# Mutating a minibinder against a Paramecium autophagy-related protein

The target is an autophagy-related protein from Paramecium.

Target sequence: MNSQALEATKTQSVKDYKAQHKLEDRKKRVQQYKEKYPEMTPMVVQKHPKAKIMSLTRPQFLVNQTVKFSEFKNQIRTKLQLSPQQTLFFYCGNNIISDDISLQELYNKYKDREDEFLYLNYSDCEVFGNQID

Starting minibinder sequence: MEKEIEELLKLLPEKNRKAAKKLIKEVLKDFPNKPEKHKPKLDKKKGILTIGDVIISVGPNFIIVSGEDGDPVIIQKFKTN

Predicted complex (target, then binder):
């Protein structure tokens, strides 16, 4: 019996979160999260569109601001069922994210100007001027 | 499911259990599928409690609560000392 990996999928056609959700709804959602969970960082995490890696089926996260980015990365690796040898890179827009940054610093620096989610893309490939933009 | 949550939380240091229990209950109020109507399945070796579609994972200094599509994945860290 195939025990499907329900948290991730092999499809590469997961739609961009902003394309699926109106700005007004995204703003409302973040404000509700901030009101109820003031210590949490509201995040949307999706694979980079050009990456050939599994997609997360649940892209929304609320992560305590004291969680190190390296710890968060490890949780994503687990959900993607990555082996220790497989590399995972994270991006905010075109900026690759170092393991040493705190989540609070990351949020303050890169949160979306309109809705205040922190948007991250992940990839199995580090690309400078190549296929992943 | 109260009993299973308390048993799961024994994987955390005692000082963090009350705060962790409060967080789990608060998060479960947001989940629309009424997890209290499902039979909880506790795996103490893995530190995982499953209640319907809700999965609660507990490590020595963190908890993760995952629900259905549309629900956020909650990740909370606790101090270890």

Every structure and every effect on binding described here is predicted by computer, not measured.

## 1. Lys77→Glu

How does the binder's Lys77→Glu variant stack up against the starting design? Its predicted binding falls behind. Lys77, on the binder's fifth strand, forms a salt bridge with target Glu71. Glutamate gains a hydrogen bond to the backbone of target Lys68, but it brings two negative charges together, which probably outweighs that gain.

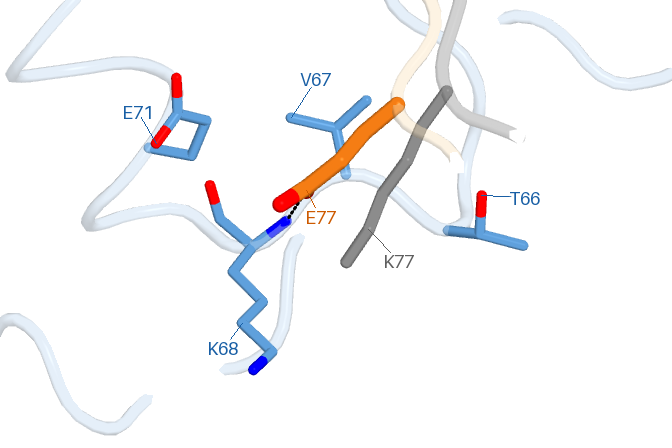
Lys77→Glu, with the old side chain in gray, the new one in orange, and target Thr66, Val67, Lys68 and Glu71 in blue. These views use one predicted model apiece and draw its polar contacts as dashes; only those that persist from model to model count as bonds in the text.

## 2. Pro72→Phe

Does Pro72→Phe help or harm binding? It harms it, the prediction says. This binder loop proline nestles against target Tyr33, Gln60, Phe61 and Leu62. Phenylalanine reaches target Tyr37 but loses Phe61, suggesting that the compact proline ring fits better.

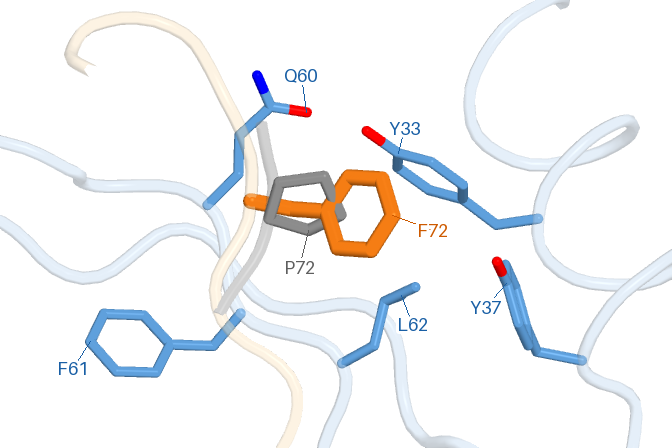
Pro72→Phe among target Tyr33, Tyr37, Gln60, Phe61 and Leu62.

## 3. Val73→Gly

Does Val73→Gly compromise recognition of the target? Yes, predicted recognition suffers badly. Val73, on the binder's fifth strand, pairs its backbone with target Gln60 and Leu62 and rests against Arg58 and Phe61. With glycine, no reliable bound arrangement emerges. Losing the side chain probably both removes packing and loosens the strand.

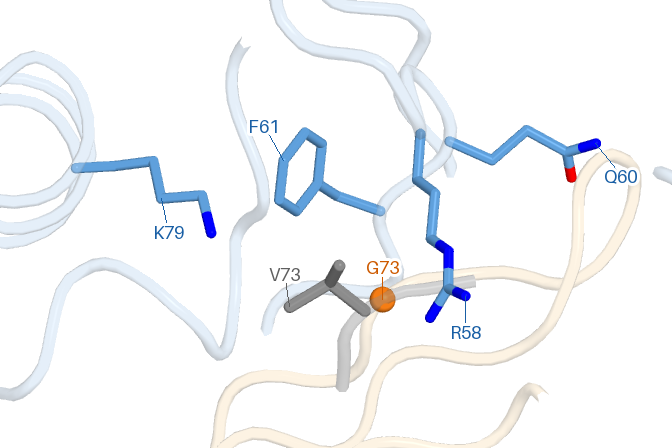
Val73→Gly beside target Arg58, Gln60 and Phe61.

## 4. Val73→Asn

Does Val73→Asn leave binding better or worse than in the running best? Far worse, as modelled. The strand pairing and contact with target Phe61 survive, and asparagine adds hydrogen bonds to the backbone of target Arg58 and Gln60. Those bonds apparently cannot replace valine's nonpolar, strand-favoring side chain.

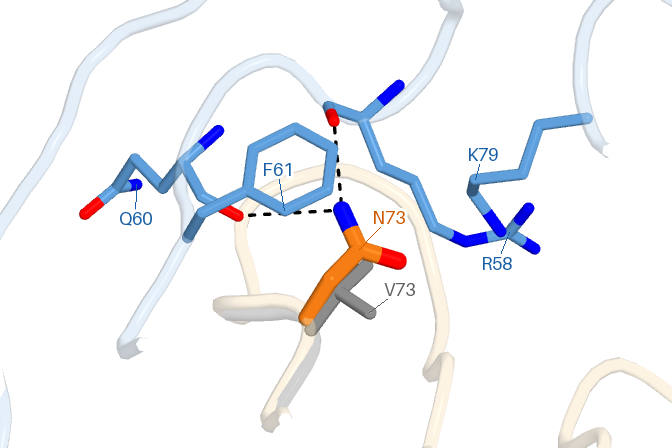
Val73→Asn with target Arg58, Gln60 and Phe61.

## 5. Asp30→Glu, Phe62→Thr and Ile74→Val

Do Asp30→Glu, Phe62→Thr and Ile74→Val make a weaker binder? Yes, it is predicted to be much weaker. On the binder's second helix, Glu30 keeps the salt bridge to target Lys36 but loses the hydrogen bond to Tyr37, and neighboring helix contacts disappear. On the strands, binder Thr62 gives up a faint contact with target Gln75, while Val74 still meets target Leu62. No single mutation can take the blame.

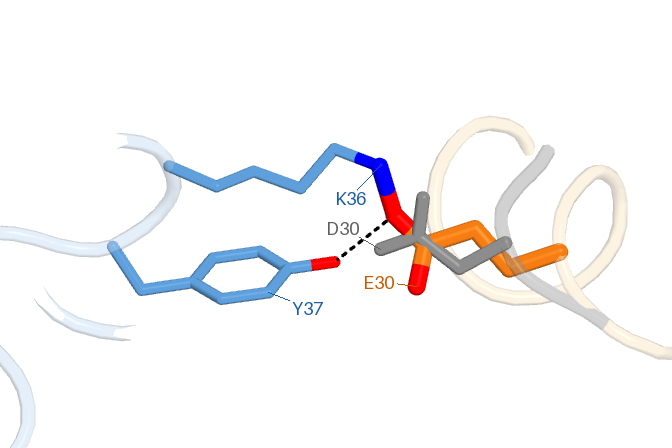
Asp30→Glu beside target Lys36 and Tyr37.

## 6. Val27→Met, Pro72→Glu and Val73→Gln

Is the variant with Val27→Met, Pro72→Glu and Val73→Gln worse at binding than the running best? Yes, it is computed to be far worse, with no dependable placement on the target. Binder Val27 originally touches target Tyr37 from the second helix, while Pro72 and Val73 both cover target Phe61. Making that pair polar is a plausible cause, though the effects cannot be separated.

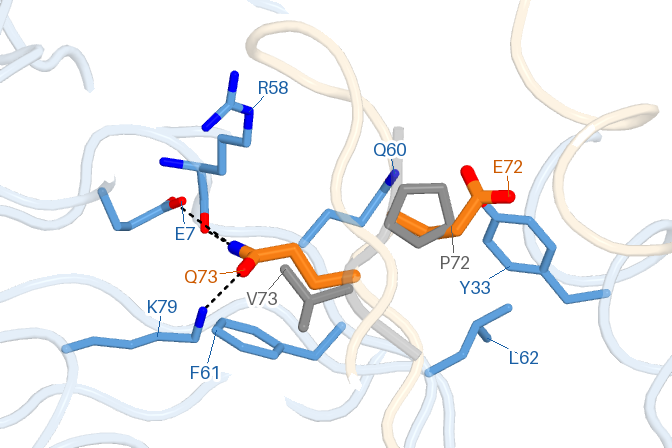
Val73→Gln and Pro72→Glu near target Tyr33, Arg58, Phe61 and Leu62.

## 7. Asp30→Gln

How does Asp30→Gln compare with the running best? It trails in predicted binding. Glutamine preserves the hydrogen bond to target Tyr37 but, being neutral, loses the salt bridge to Lys36. Binder Val27 also slips off target Tyr37, and either loss could contribute.

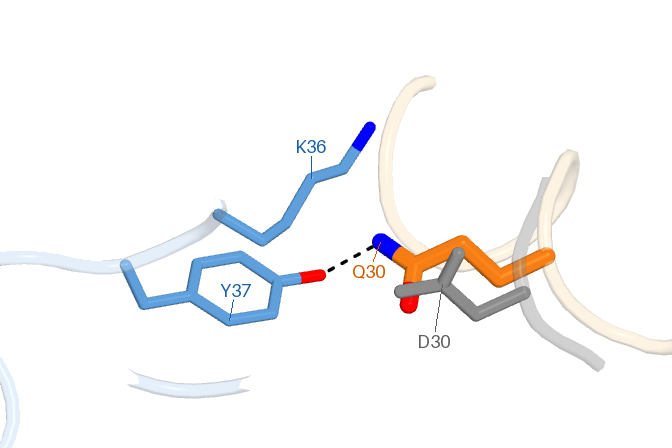
Asp30→Gln with target Lys36 and Tyr37.

## 8. Ser66→Lys

Does Ser66→Lys help or harm? It harms modelled binding. Ser66, on the binder's fourth strand, only grazes target Arg58. Lysine makes fuller contact but carries a positive charge close to target Arg58 and Lys79, so repulsion is the likely cost.

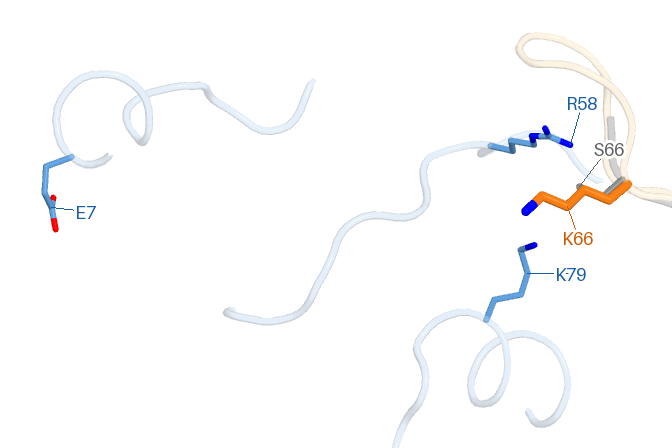
Ser66→Lys near target Glu7, Arg58 and Lys79.

## 9. Val73→Asn, Ile75→Glu and Gln76→Tyr

Do Val73→Asn, Ile75→Glu and Gln76→Tyr compromise recognition? Yes, severely in the prediction, which finds no convincing complex. Binder Ile75 normally pairs its backbone with target Leu62 and Asn64 and sits against Phe61, Val63 and Phe72, an unwelcoming place for a charge. Binder Gln76 normally hydrogen-bonds to target Asn64. Since Val73→Asn is very damaging alone, the cost of the other two is unknown.

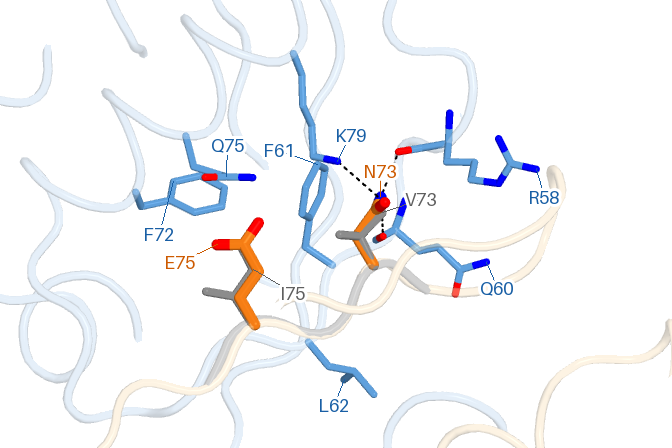
Ile75→Glu and Val73→Asn near target Arg58, Phe61, Leu62 and Phe72.

## 10. Val73→Leu

Is binding better or worse with Val73→Leu? It is expected to be far worse. Leucine keeps the strand pairing and target Phe61, but trades target Arg58 for Leu6, and binder Glu26 loses its packing against target Lys36. Alongside glycine and asparagine, this suggests that the site needs valine's compact, beta-branched shape as well as its greasiness.

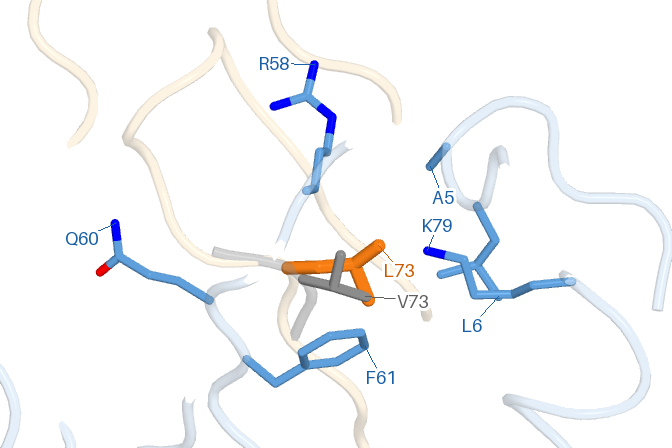
Val73→Leu among target Leu6, Arg58, Gln60 and Phe61.

## 11. Pro72→Leu

Does Pro72→Leu weaken the binder? Yes, predicted binding drops sharply. Leucine touches the same four target residues as proline, but binder Gly70 loses its backbone hydrogen bond to target Gln60. Proline may hold the loop in a shape that neither leucine nor phenylalanine supports as well.

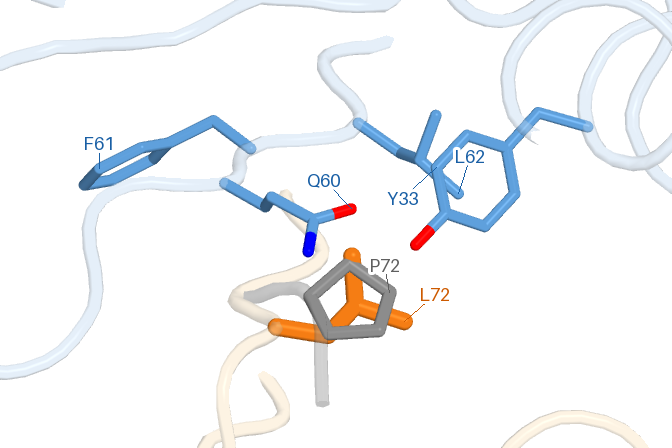
Pro72→Leu with target Tyr33, Gln60, Phe61 and Leu62.

## 12. Gly67→Ser

Is the Gly67→Ser variant worse at binding than the running best? No, the predictions are comparable. The binder loop loses backbone hydrogen bonds to target Arg58 and Gln60, while binder Asp71 settles against that glutamine, perhaps compensating. The mutation is not kept.

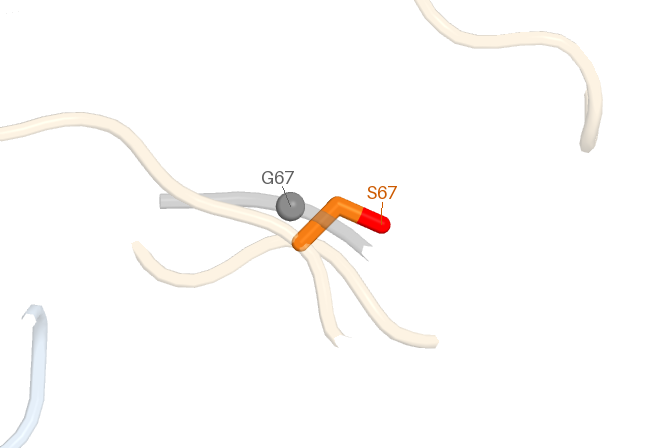
Gly67→Ser, with no target residue close enough to draw.

## 13. Gln76→Glu

Where does Gln76→Glu stand against the running best? Behind it on computed binding. This fifth-strand position keeps its hydrogen bond to target Asn64 and adds contact with Met40, and further contacts appear elsewhere. The contacts do not explain the decline.

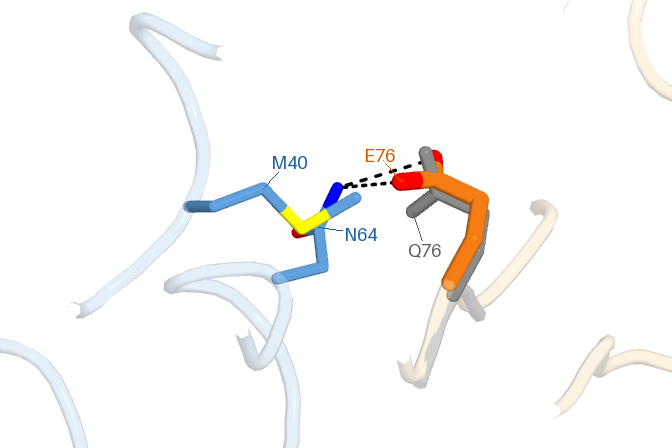
Gln76→Glu beside target Met40 and Asn64.

## 14. Phe62→His, Glu68→Gln and Gln76→Thr

Do Phe62→His, Glu68→Gln and Gln76→Thr help or harm? Together they harm predicted binding. Binder His62 brushes target Gln75 as phenylalanine does, loop residue Gln68 gains a backbone hydrogen bond to target Arg58, and Thr76 keeps the bond to target Asn64. Binder Lys77 exchanges packing against target Val67 for a backbone hydrogen bond to Thr66. No clear culprit emerges.

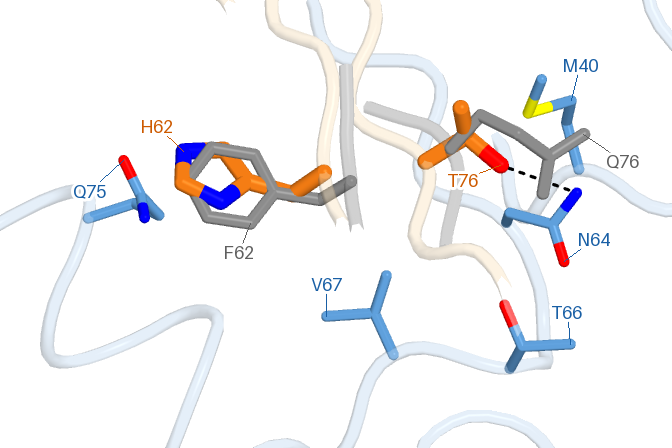
Gln76→Thr and Phe62→His near target Asn64, Thr66, Val67 and Gln75.

## 15. Glu26→Lys

Does Glu26→Lys compromise recognition? No, predicted recognition improves. Glu26, on the binder's second helix, forms a salt bridge with target Lys36. Lysine instead hydrogen-bonds to that residue's backbone and lies against target Tyr37. Its long hydrocarbon stem and amine tip appear to offer more than the original charge pair. This variant replaces the starting design as the running best.

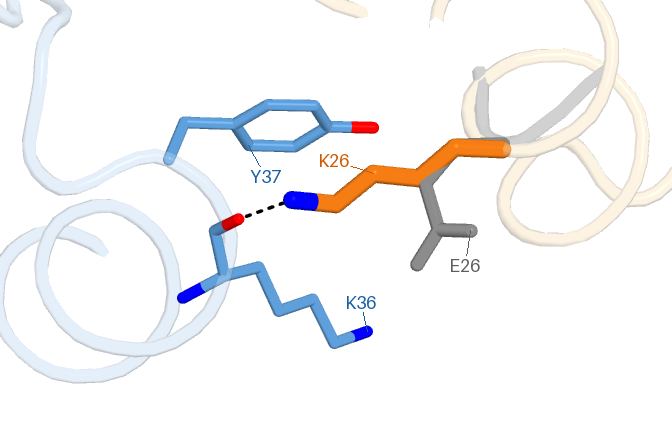
Glu26→Lys beside target Lys36 and Tyr37.

## 16. Lys37→Glu, Asp69→Pro and Ile74→Val

Do Lys37→Glu, Asp69→Pro and Ile74→Val leave binding better or worse? Better, as modelled. Binder loop position 37 has no lasting target contact either way. Pro69 leans on target Arg58, which aspartate only skims, and may stiffen its loop. Val74 keeps target Leu62 but loses Tyr37, while binder Leu23 gains target Met40. The credit cannot be divided, and all three carry forward.

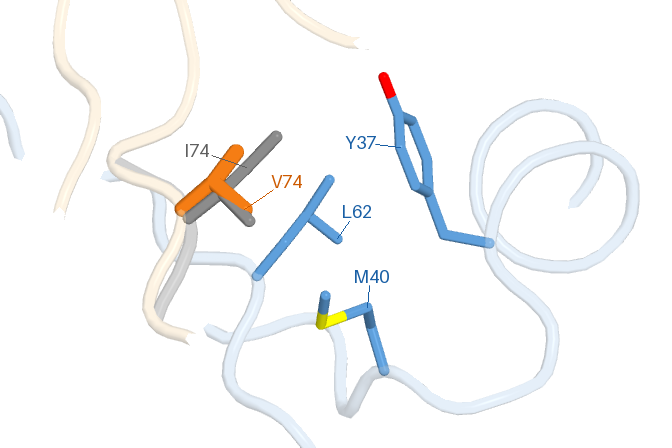
Ile74→Val near target Tyr37, Met40 and Leu62.

## 17. Thr50→Ile

Does Thr50→Ile make a weaker binder? No, a stronger one is predicted. Thr50, on the binder's second strand, scarcely reaches target Gln4, whereas isoleucine meets target Met1, Ser3 and Leu6. This added nonpolar packing plausibly drives the gain. Elsewhere, binder Phe31 gains target Tyr33 and Tyr37, although binder Asp30 loses its salt bridge and Leu23 leaves target Met40. The mutation is kept.

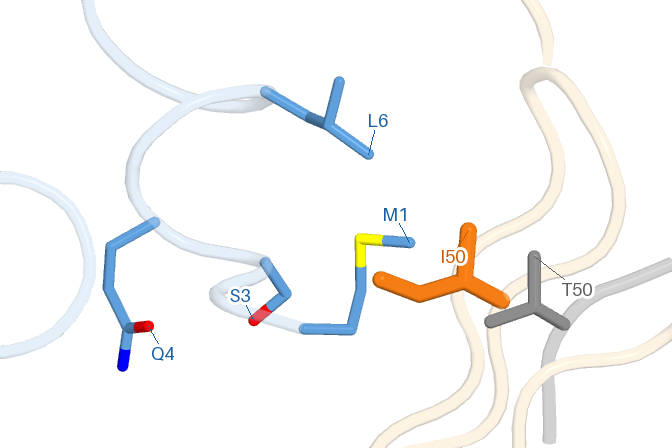
Thr50→Ile with target Met1, Ser3, Gln4 and Leu6.

## What this target wants

The best design carries Glu26→Lys, Lys37→Glu, Thr50→Ile, Asp69→Pro and Ile74→Val. It is predicted to bind far better than the start, with a confidently modelled interface.

Final sequence: MEKEIEELLKLLPEKNRKAAKKLIKKVLKDFPNKPEEHKPKLDKKKGILIIGDVIISVGPNFIIVSGEPGDPVVIQKFKTN

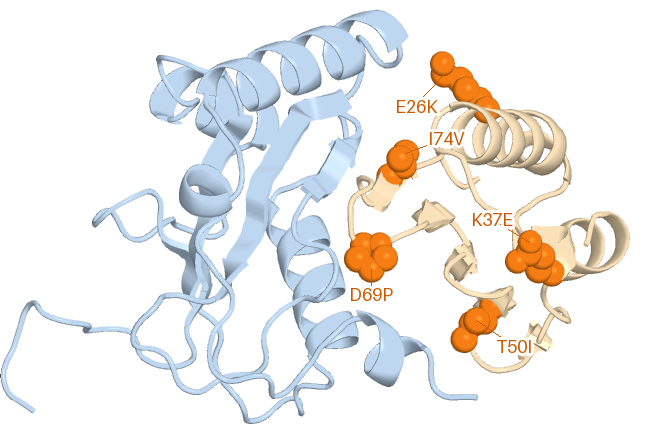
The final complex, with the target in pale blue, the binder in pale orange and the mutated side chains as orange spheres.

The predictions favor a binder strand paired with the backbone of target Gln60, Leu62 and Asn64. On the binder, that means rigid Pro72 leading into compact Val73, with nonpolar Val74 and Ile75 covering the patch around target Phe61 and Leu62. Neutral Gln76 is preferred to glutamate beside target Asn64, and positive Lys77 suits target Glu71.

Around that core, they favor binder Lys26 and Asp30 against target Tyr37, and hydrophobic Ile50 against the target's N-terminus. They disfavor replacing binder Pro72 or Val73, even with another nonpolar residue, and placing like charges near target Glu71, Arg58 or Lys79. Extra contacts alone are a poor guide, since several variants gain them and still lose predicted affinity.